Scientist: The target is the endoribonuclease YbeY from Gammaproteobacteria. Its site spans strands, helices and loops, and the binder is a 69-residue miniprotein.

Target sequence: MLNLCLINNSKGFYTPQNKTFKSWLNFLKSNENFEINIVLENKDKMREYNHKYRNKKKFTDVLSFPYDGHQPKGILILGDIIMCPEAIYDKANKYSFSIKNCWAHMTIHSTLHLLGYKHDEERDRFLMEKKEIELLGQLGVQNPYLYNVS

Starting binder: MTVPIDEDEARRILEAFGGDPAPSMASAREYVRRRSGPLDEERVQRAALRIRLVLIDAAIRAGELRPRV

This is the structural model for those sequences.
């Protein structure tokens, strides 16, 4: 079972419902109780977090905080995700993705980080992108990396 | 009923959770209820999530958590 807590602090852009996030994350089927917490924030707040936590002056569309501590009994805490609806909207427009498919990709991408996937090195990036394509394919979502033809 | 959180408050919260920088939402909601008395569930959830974000910030400053993009 996936326990997903959603807090929407954003305004002005499309945001998925809790059940929509859960449907994109259906690959987390198991006898385990998973916990994921998602916070939606505007660009100004995301810029603040990205500067504070990564020492970058730009904003980002998502930030994942994998939980690496002792697990309480009966629940697997994967971690927290902060997402920016305006940034996801802008990304969808820039690459001509559907907004919903872009959200599905960003949700899966962020959740794979909570599961320990990374893209610091080329081999890690390849494995993570391959997993994203596989899971998105199960949802009927086109490979988001087709624009990377160079 | 707003719970303002600063660095001293974050330290006290971290101690209350035995040094765990990312308690479960259930644990965080219990902490909120104990401090604030009766609040509706939406307010409890928002305050609990804010507590988790404050603790995450403290863990990052201590070098114990690395955010991913």
């Amino acid at each position: 079972m996936l326990n997903l807590c959603l807090i929407n602090n954003s305004k002005g852009f499309y945001t998925p419902q809790n059940k929509t996030f859960k449907s994109w994350l259906n690959f987390l089927k198991s006898n385990e109780n998973f916990e994921i917490n998602i916070v939606l924030e505007n660009k100004d707040k995301m810029r603040e977090y990205n500067h504070k936590y990564r020492n970058k002056k730009k904003f980002t569309d998502v930030l994942s905080f994998p939980y690496d501590g002792h697990q309480p009994k009966g629940i697997l805490i994967l971690g927290d995700i902060i997402m920016c609806p305006e940034a996801i909207y802008d990304k969808a427009n820039k690459y001509s993705f559907s907004i919903k498919n872009c959200w599905a990709h960003m949700t899966i991408h962020s959740t794979l980080h909570l599961l320990g996937y990374k893209h610091d090195e080329e081999r890690d990036r390849f494995l993570m992108e391959k997993k994203e394509i596989e899971l998105l394919g199960q949802l009927g979502v086109q490979n988001p990396y087709l624009y990377n033809v160079s | 009923m707003t719970v303002p959180i600063d660095e001293d408050e974050a330290r006290r919260i971290l101690e209350a959770f035995g040094g765990d920088p990312a308690p479960s939402m259930a644990s965080a909601r219990e902490y909120v209820r104990r401090r604030s008395g009766p609040l509706d569930e939406e307010r409890v959830q928002r305050a609990a999530l804010r507590i988790r974000l404050v603790l995450i910030d403290a863990a990052i400053r201590a070098g114990e958590l690395r955010p991913r993009v």

Colleague: All structures here, and all verdicts on whether binding rises, falls or holds, are computed rather than measured. The binder's third helix lies across target I7, D80 and F65, flanked by a loop at target Y67 and a tail reaching target H113. Each round modifies the incumbent, the best design so far.

Scientist: Is P67->E + R68->L better, worse or the same for binding?

Colleague: Far worse, by prediction. Binder P67 rests against target Y53, R54 and F65, while R68 pairs backbones with target S64 and forms a salt bridge to D120. The variant cannot be placed reliably, perhaps because the tail loses both rigidity and a positive charge.

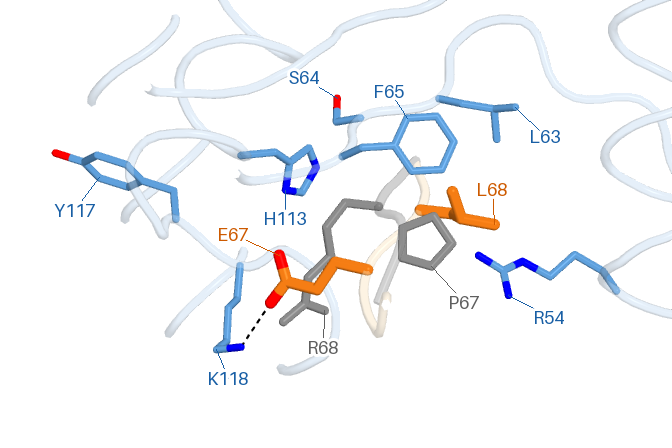
P67->E + R68->L near target R54, S64 and F65, with old side chains gray, new ones orange and target residues blue. Here and below, any dashes link polar atoms that lie close in one sampled model; the discussion ignores those that don't recur across predictions.

Scientist: How does R46->K + P67->F change affinity?

Colleague: The prediction is that it falls. Binder R46, in the third helix, touches target I7 and hydrogen-bonds to N9. Lysine has less reach, and phenylalanine lacks proline's backbone constraint, but no dependable pose emerges to show which matters.

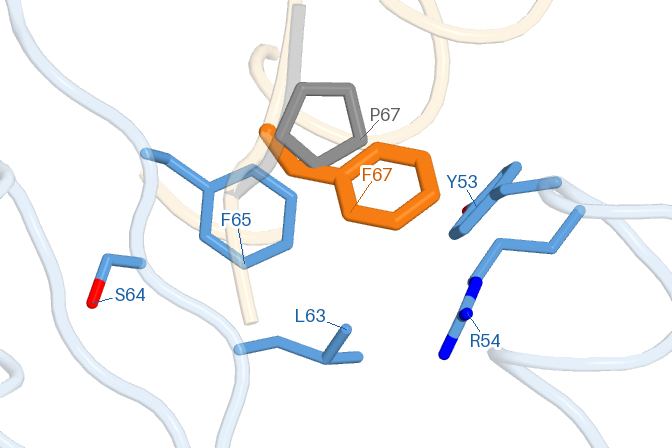
P67->F beside target Y53, R54 and F65.

Scientist: What's the effect of R52->Q + D57->M, in brief?

Colleague: Strongly negative, as modelled. In the third helix, R52 pairs with target D80 and D57 leans on target Y53. The variant's placement is uncertain; losing the charge pair is one plausible cause.

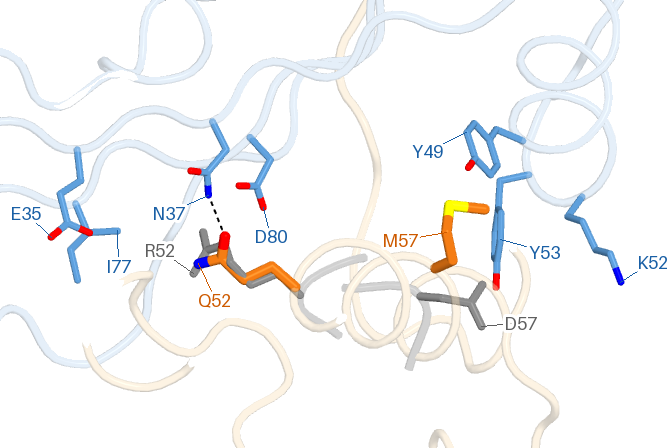
R52->Q + D57->M with target Y53 and D80.

Scientist: Does A22->Y + S24->I bind better than the incumbent, worse or the same?

Colleague: Much worse, computationally. In the binder's loop, A22 sits against target Y67, and S24 grazes target E35, P72 and I77. Two bulkier side chains may crowd this spot, though there is no trustworthy pose to confirm it.

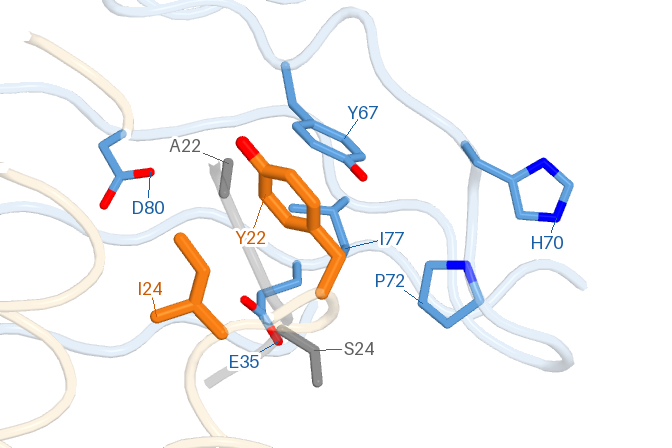
A22->Y + S24->I laid onto the earlier pose, near target Y67, P72 and I77.

Scientist: How does affinity respond to A22->Q + V54->A?

Colleague: It is predicted to rise greatly, making this the incumbent. Q22 keeps the packing on target Y67 and adds hydrogen bonds to target D80 and the F65 backbone. The binder shifts, gaining a salt bridge from D57 to target K45 and losing R46's bond to target N9. Binder position 54 makes no lasting contact either way, so glutamine's amide seems the likelier contributor, although it is not tested alone.

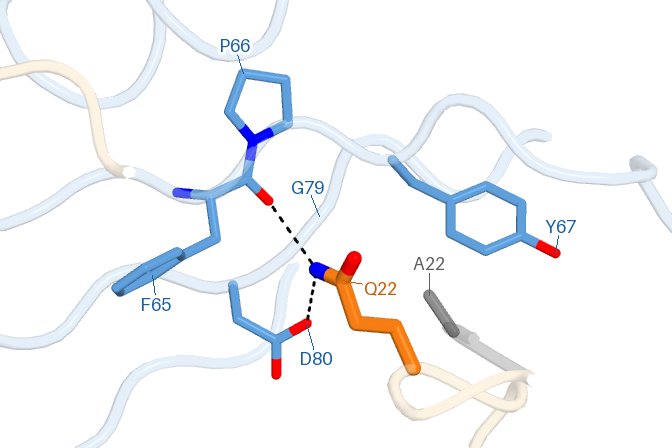
A22->Q among target F65, Y67 and D80.

Scientist: From there, what's the effect of Q22->E + S24->Y?

Colleague: Sharply negative in the prediction, with no reliable pose. Glutamate cannot donate hydrogen bonds as Q22 does, and would bring negative charge near target D80. Tyrosine may also be too large where S24 meets target I77.

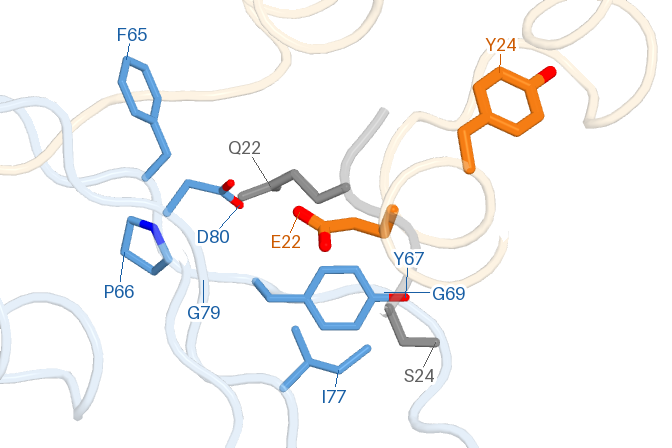
Q22->E + S24->Y laid onto the earlier pose, near target F65, I77 and D80.

Scientist: Is R61->K + G63->A better, worse or the same?

Colleague: About the same, as computed, so the incumbent stays. Like arginine, K61 pairs with target E48 and sits near target K45, though the backbone hydrogen bond to target K52 goes. Binder G63 only brushes target Y53, so alanine's lack of contact probably costs little.

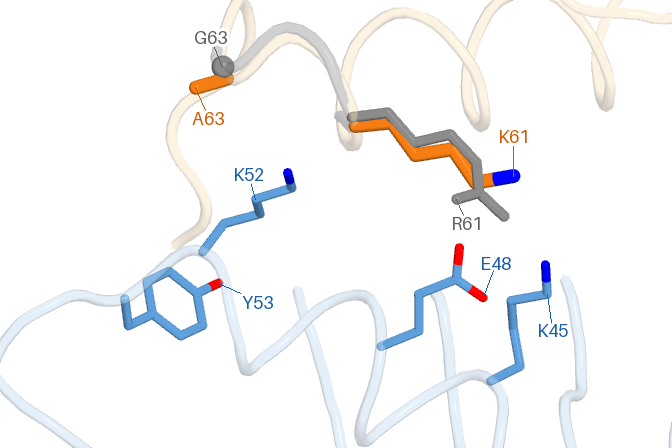
R61->K + G63->A near target K45, E48, K52 and Y53.

Scientist: How does R52->E + R66->L change affinity?

Colleague: It is expected to lower it. R52 lies against target N37 and pairs with D80, whereas E52 faces the like charges of target E35 and D80. Binder position 66 makes only glancing contact before and after, which points toward repulsion as the cause.

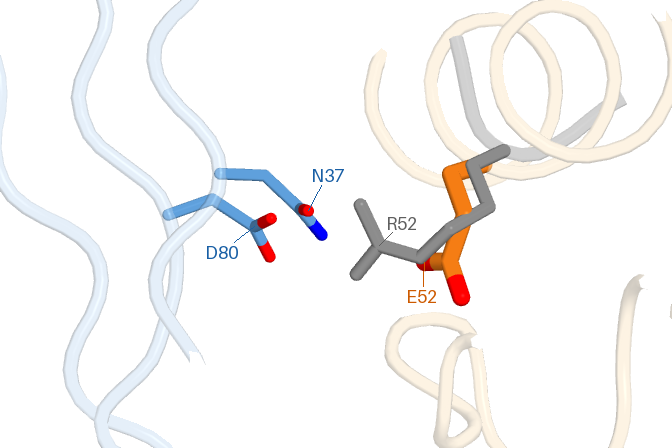
R52->E beside target N37 and D80.

Scientist: And the effect of R52->K + R61->D?

Colleague: Negative, by prediction. K52 keeps the salt bridge to target D80 but loses the packing on N37. D61 pairs with target K52 instead of E48, and binder D57 loses its bonds to target K45 and Y49. Arginine's shape may matter alongside its charge, but either replacement could be responsible.

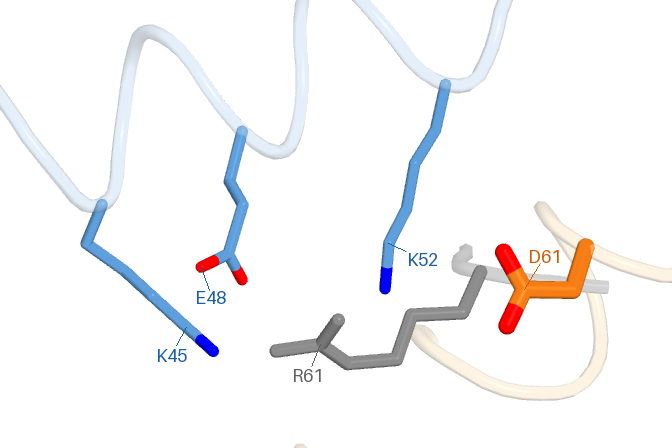
R61->D with target K45, E48 and K52.

Scientist: Is D57->E + I60->M better than the incumbent, worse or the same?

Colleague: Better, as modelled, and both carry forward. E57 retains the salt bridge to target K45 and hydrogen bond to Y49, while M60 still nestles against target Y49 and F65. Binder I56 gains packing on target F65, and R61 loses both its repulsion with target K45 and its pairing with E48. The longer side chains may reach the same partners more comfortably.

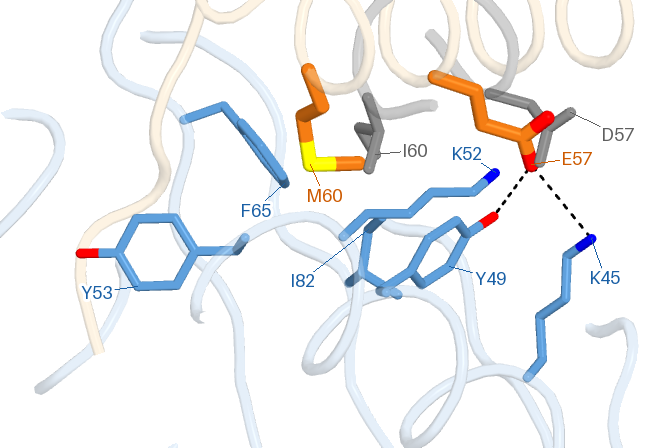
D57->E + I60->M among target K45, Y49 and F65.

Scientist: What does P4->H + L65->V do to affinity?

Colleague: Predicted affinity is about unchanged, and neither is kept. Binder position 4 has no steady contact in either form. L65, in the tail, rests on target F65, which the shorter valine only skims, suggesting this contact contributes little.

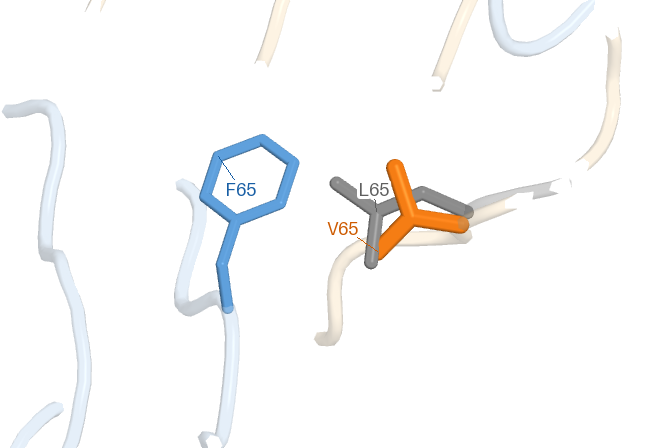
L65->V beside target F65.

Scientist: What's the effect of Q45->F + E57->P?

Colleague: Very negative, computationally. F45 lies against target C5 and N37, where glutamine hardly reaches C5. However, P57 gives up the bonds to target K45 and Y49, and binder M60 loses Y49 too. Proline lacks a backbone amide hydrogen, so it may also distort the third helix.

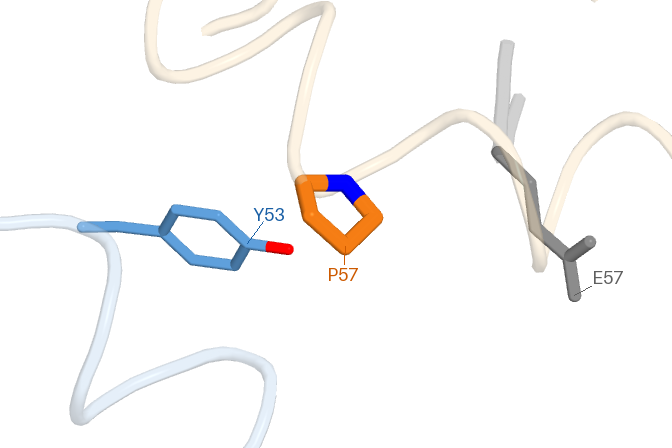
E57->P near target Y53, with the old binder laid onto the new pose.

Scientist: Does I56->Q + L65->V come out better, worse or the same?

Colleague: Far worse in the prediction. I56 fits against target F65 and D80. Q56 still touches F65 and hydrogen-bonds to D80, but the binder's loop rearranges: D20 loses target Y67, and Q22 its bond to the target F65 backbone. V65 has no steady contact, yet that replacement is tolerated in the earlier round, so suspicion falls on making position 56 polar.

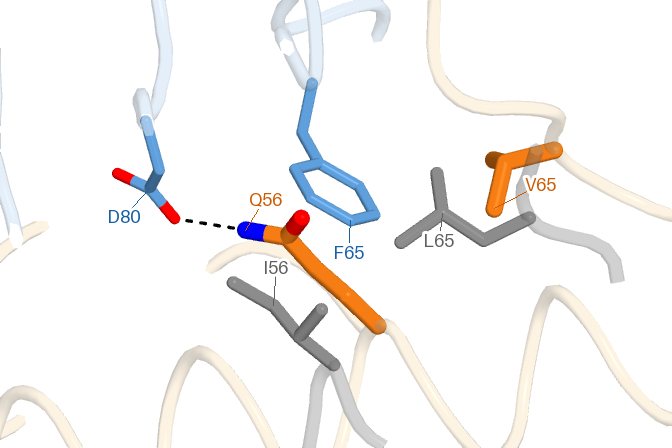
I56->Q + L65->V with target F65 and D80.

Scientist: How does D20->F + Q22->I change affinity?

Colleague: It lowers the modelled affinity greatly. D20 hydrogen-bonds to target Y67, whereas F20 finds no steady partner. I22 scarcely reaches Y67, and its side chain cannot reproduce glutamine's bonds to target F65 and D80. New contacts, including binder R29 with target E35, apparently fail to compensate.

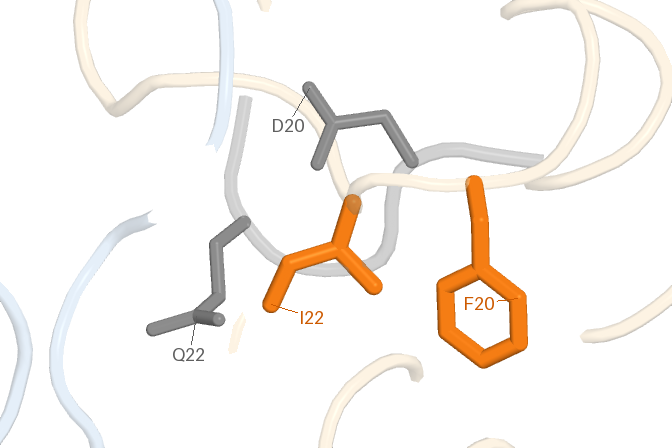
D20->F + Q22->I, with the old binder laid onto the new pose.

Scientist: Briefly, what's the effect of L49->V + I56->R?

Colleague: Strongly negative, by prediction. V49 keeps target I7 and trades C5 for N37. R56 keeps target F65 but loses the packing on D80, and binder Q22 loses its bond to D80 as well. A long, charged residue may disturb a spot that suits a compact, nonpolar one.

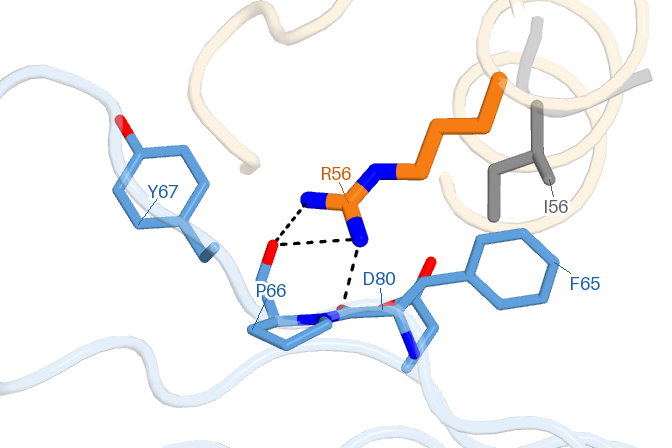
I56->R near target F65, Y67 and D80.

Scientist: Is D20->N + Q45->R better, worse or the same?

Colleague: Better, as computed, and it becomes the incumbent. N20 preserves the hydrogen bond to target Y67, though not the packing. Where Q45 only grazes target C5, R45 hydrogen-bonds to the backbone of target L6. Arginine's reach may help secure the helix to that strand, but the two contributions cannot be separated.

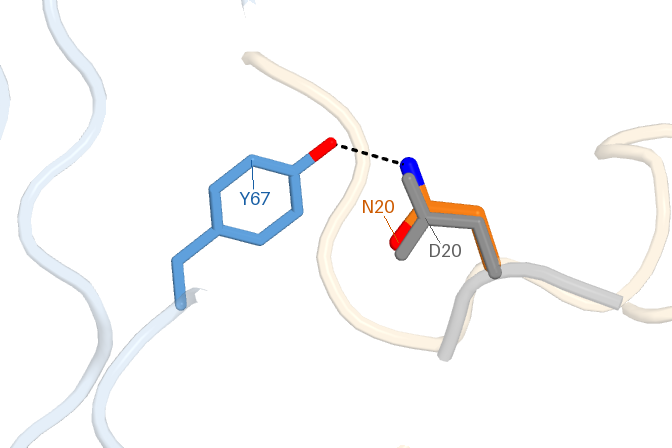
D20->N beside target Y67.

Scientist: How does R46->K + L65->V change affinity?

Colleague: It is expected to stay about level, so the incumbent stands. Both R46 and K46 merely brush target I7, and valine again loosens the contact with target F65. Both binder positions appear peripheral in this pose.

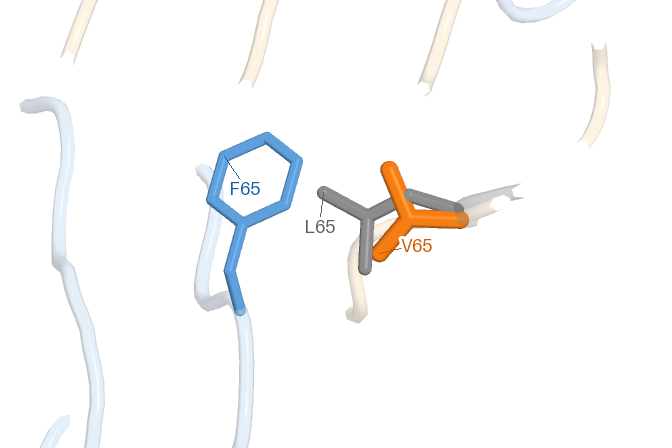
L65->V next to target F65.

Scientist: Which design is best overall?

Colleague: The one carrying D20->N + A22->Q + Q45->R + V54->A + D57->E + I60->M. It is predicted to bind far better than the start, with a confidently modelled interface.

Final binder: MTVPIDEDEARRILEAFGGNPQPSMASAREYVRRRSGPLDEERVRRAALRIRLALIEAAMRAGELRPRV

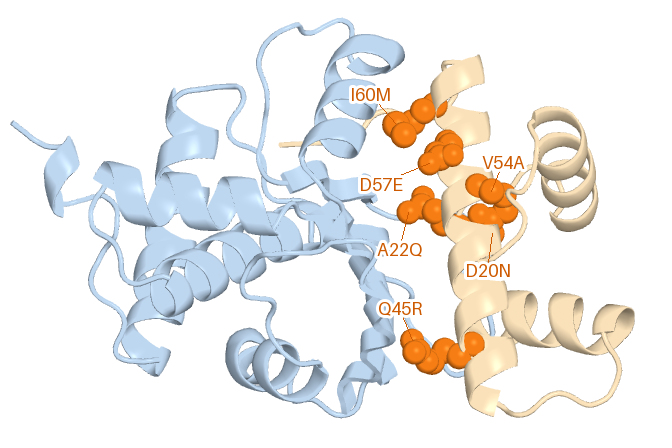
The final complex, with the target pale blue, the binder pale orange and side chains that differ from the start as orange spheres.

Scientist: So what does this target want from a binder?

Colleague: The predictions favor hydrogen-bonding side chains in the loop: N20 for target Y67, and the neutral amide of Q22 for target D80 and the F65 backbone. Along the third helix, they favor R45 reaching the target L6 backbone, R52 pairing with target D80, and E57 meeting target K45 and Y49. Nonpolar residues complete that face, with L49 on target C5 and I7, and I56 and M60 on target F65. In the tail, they favor keeping P67 against target R54 and F65, and R68 at target S64 and D120. Binder positions 46, 61 and 65 tolerate conservative replacements in the later pose.

Since replacements come in pairs, individual blame is an inference. Still, the predictions argue against acidic or bulky hydrophobic residues at binder position 22, bulk at 24, giving up arginine at 52, polar or charged residues at 56, and proline at 57.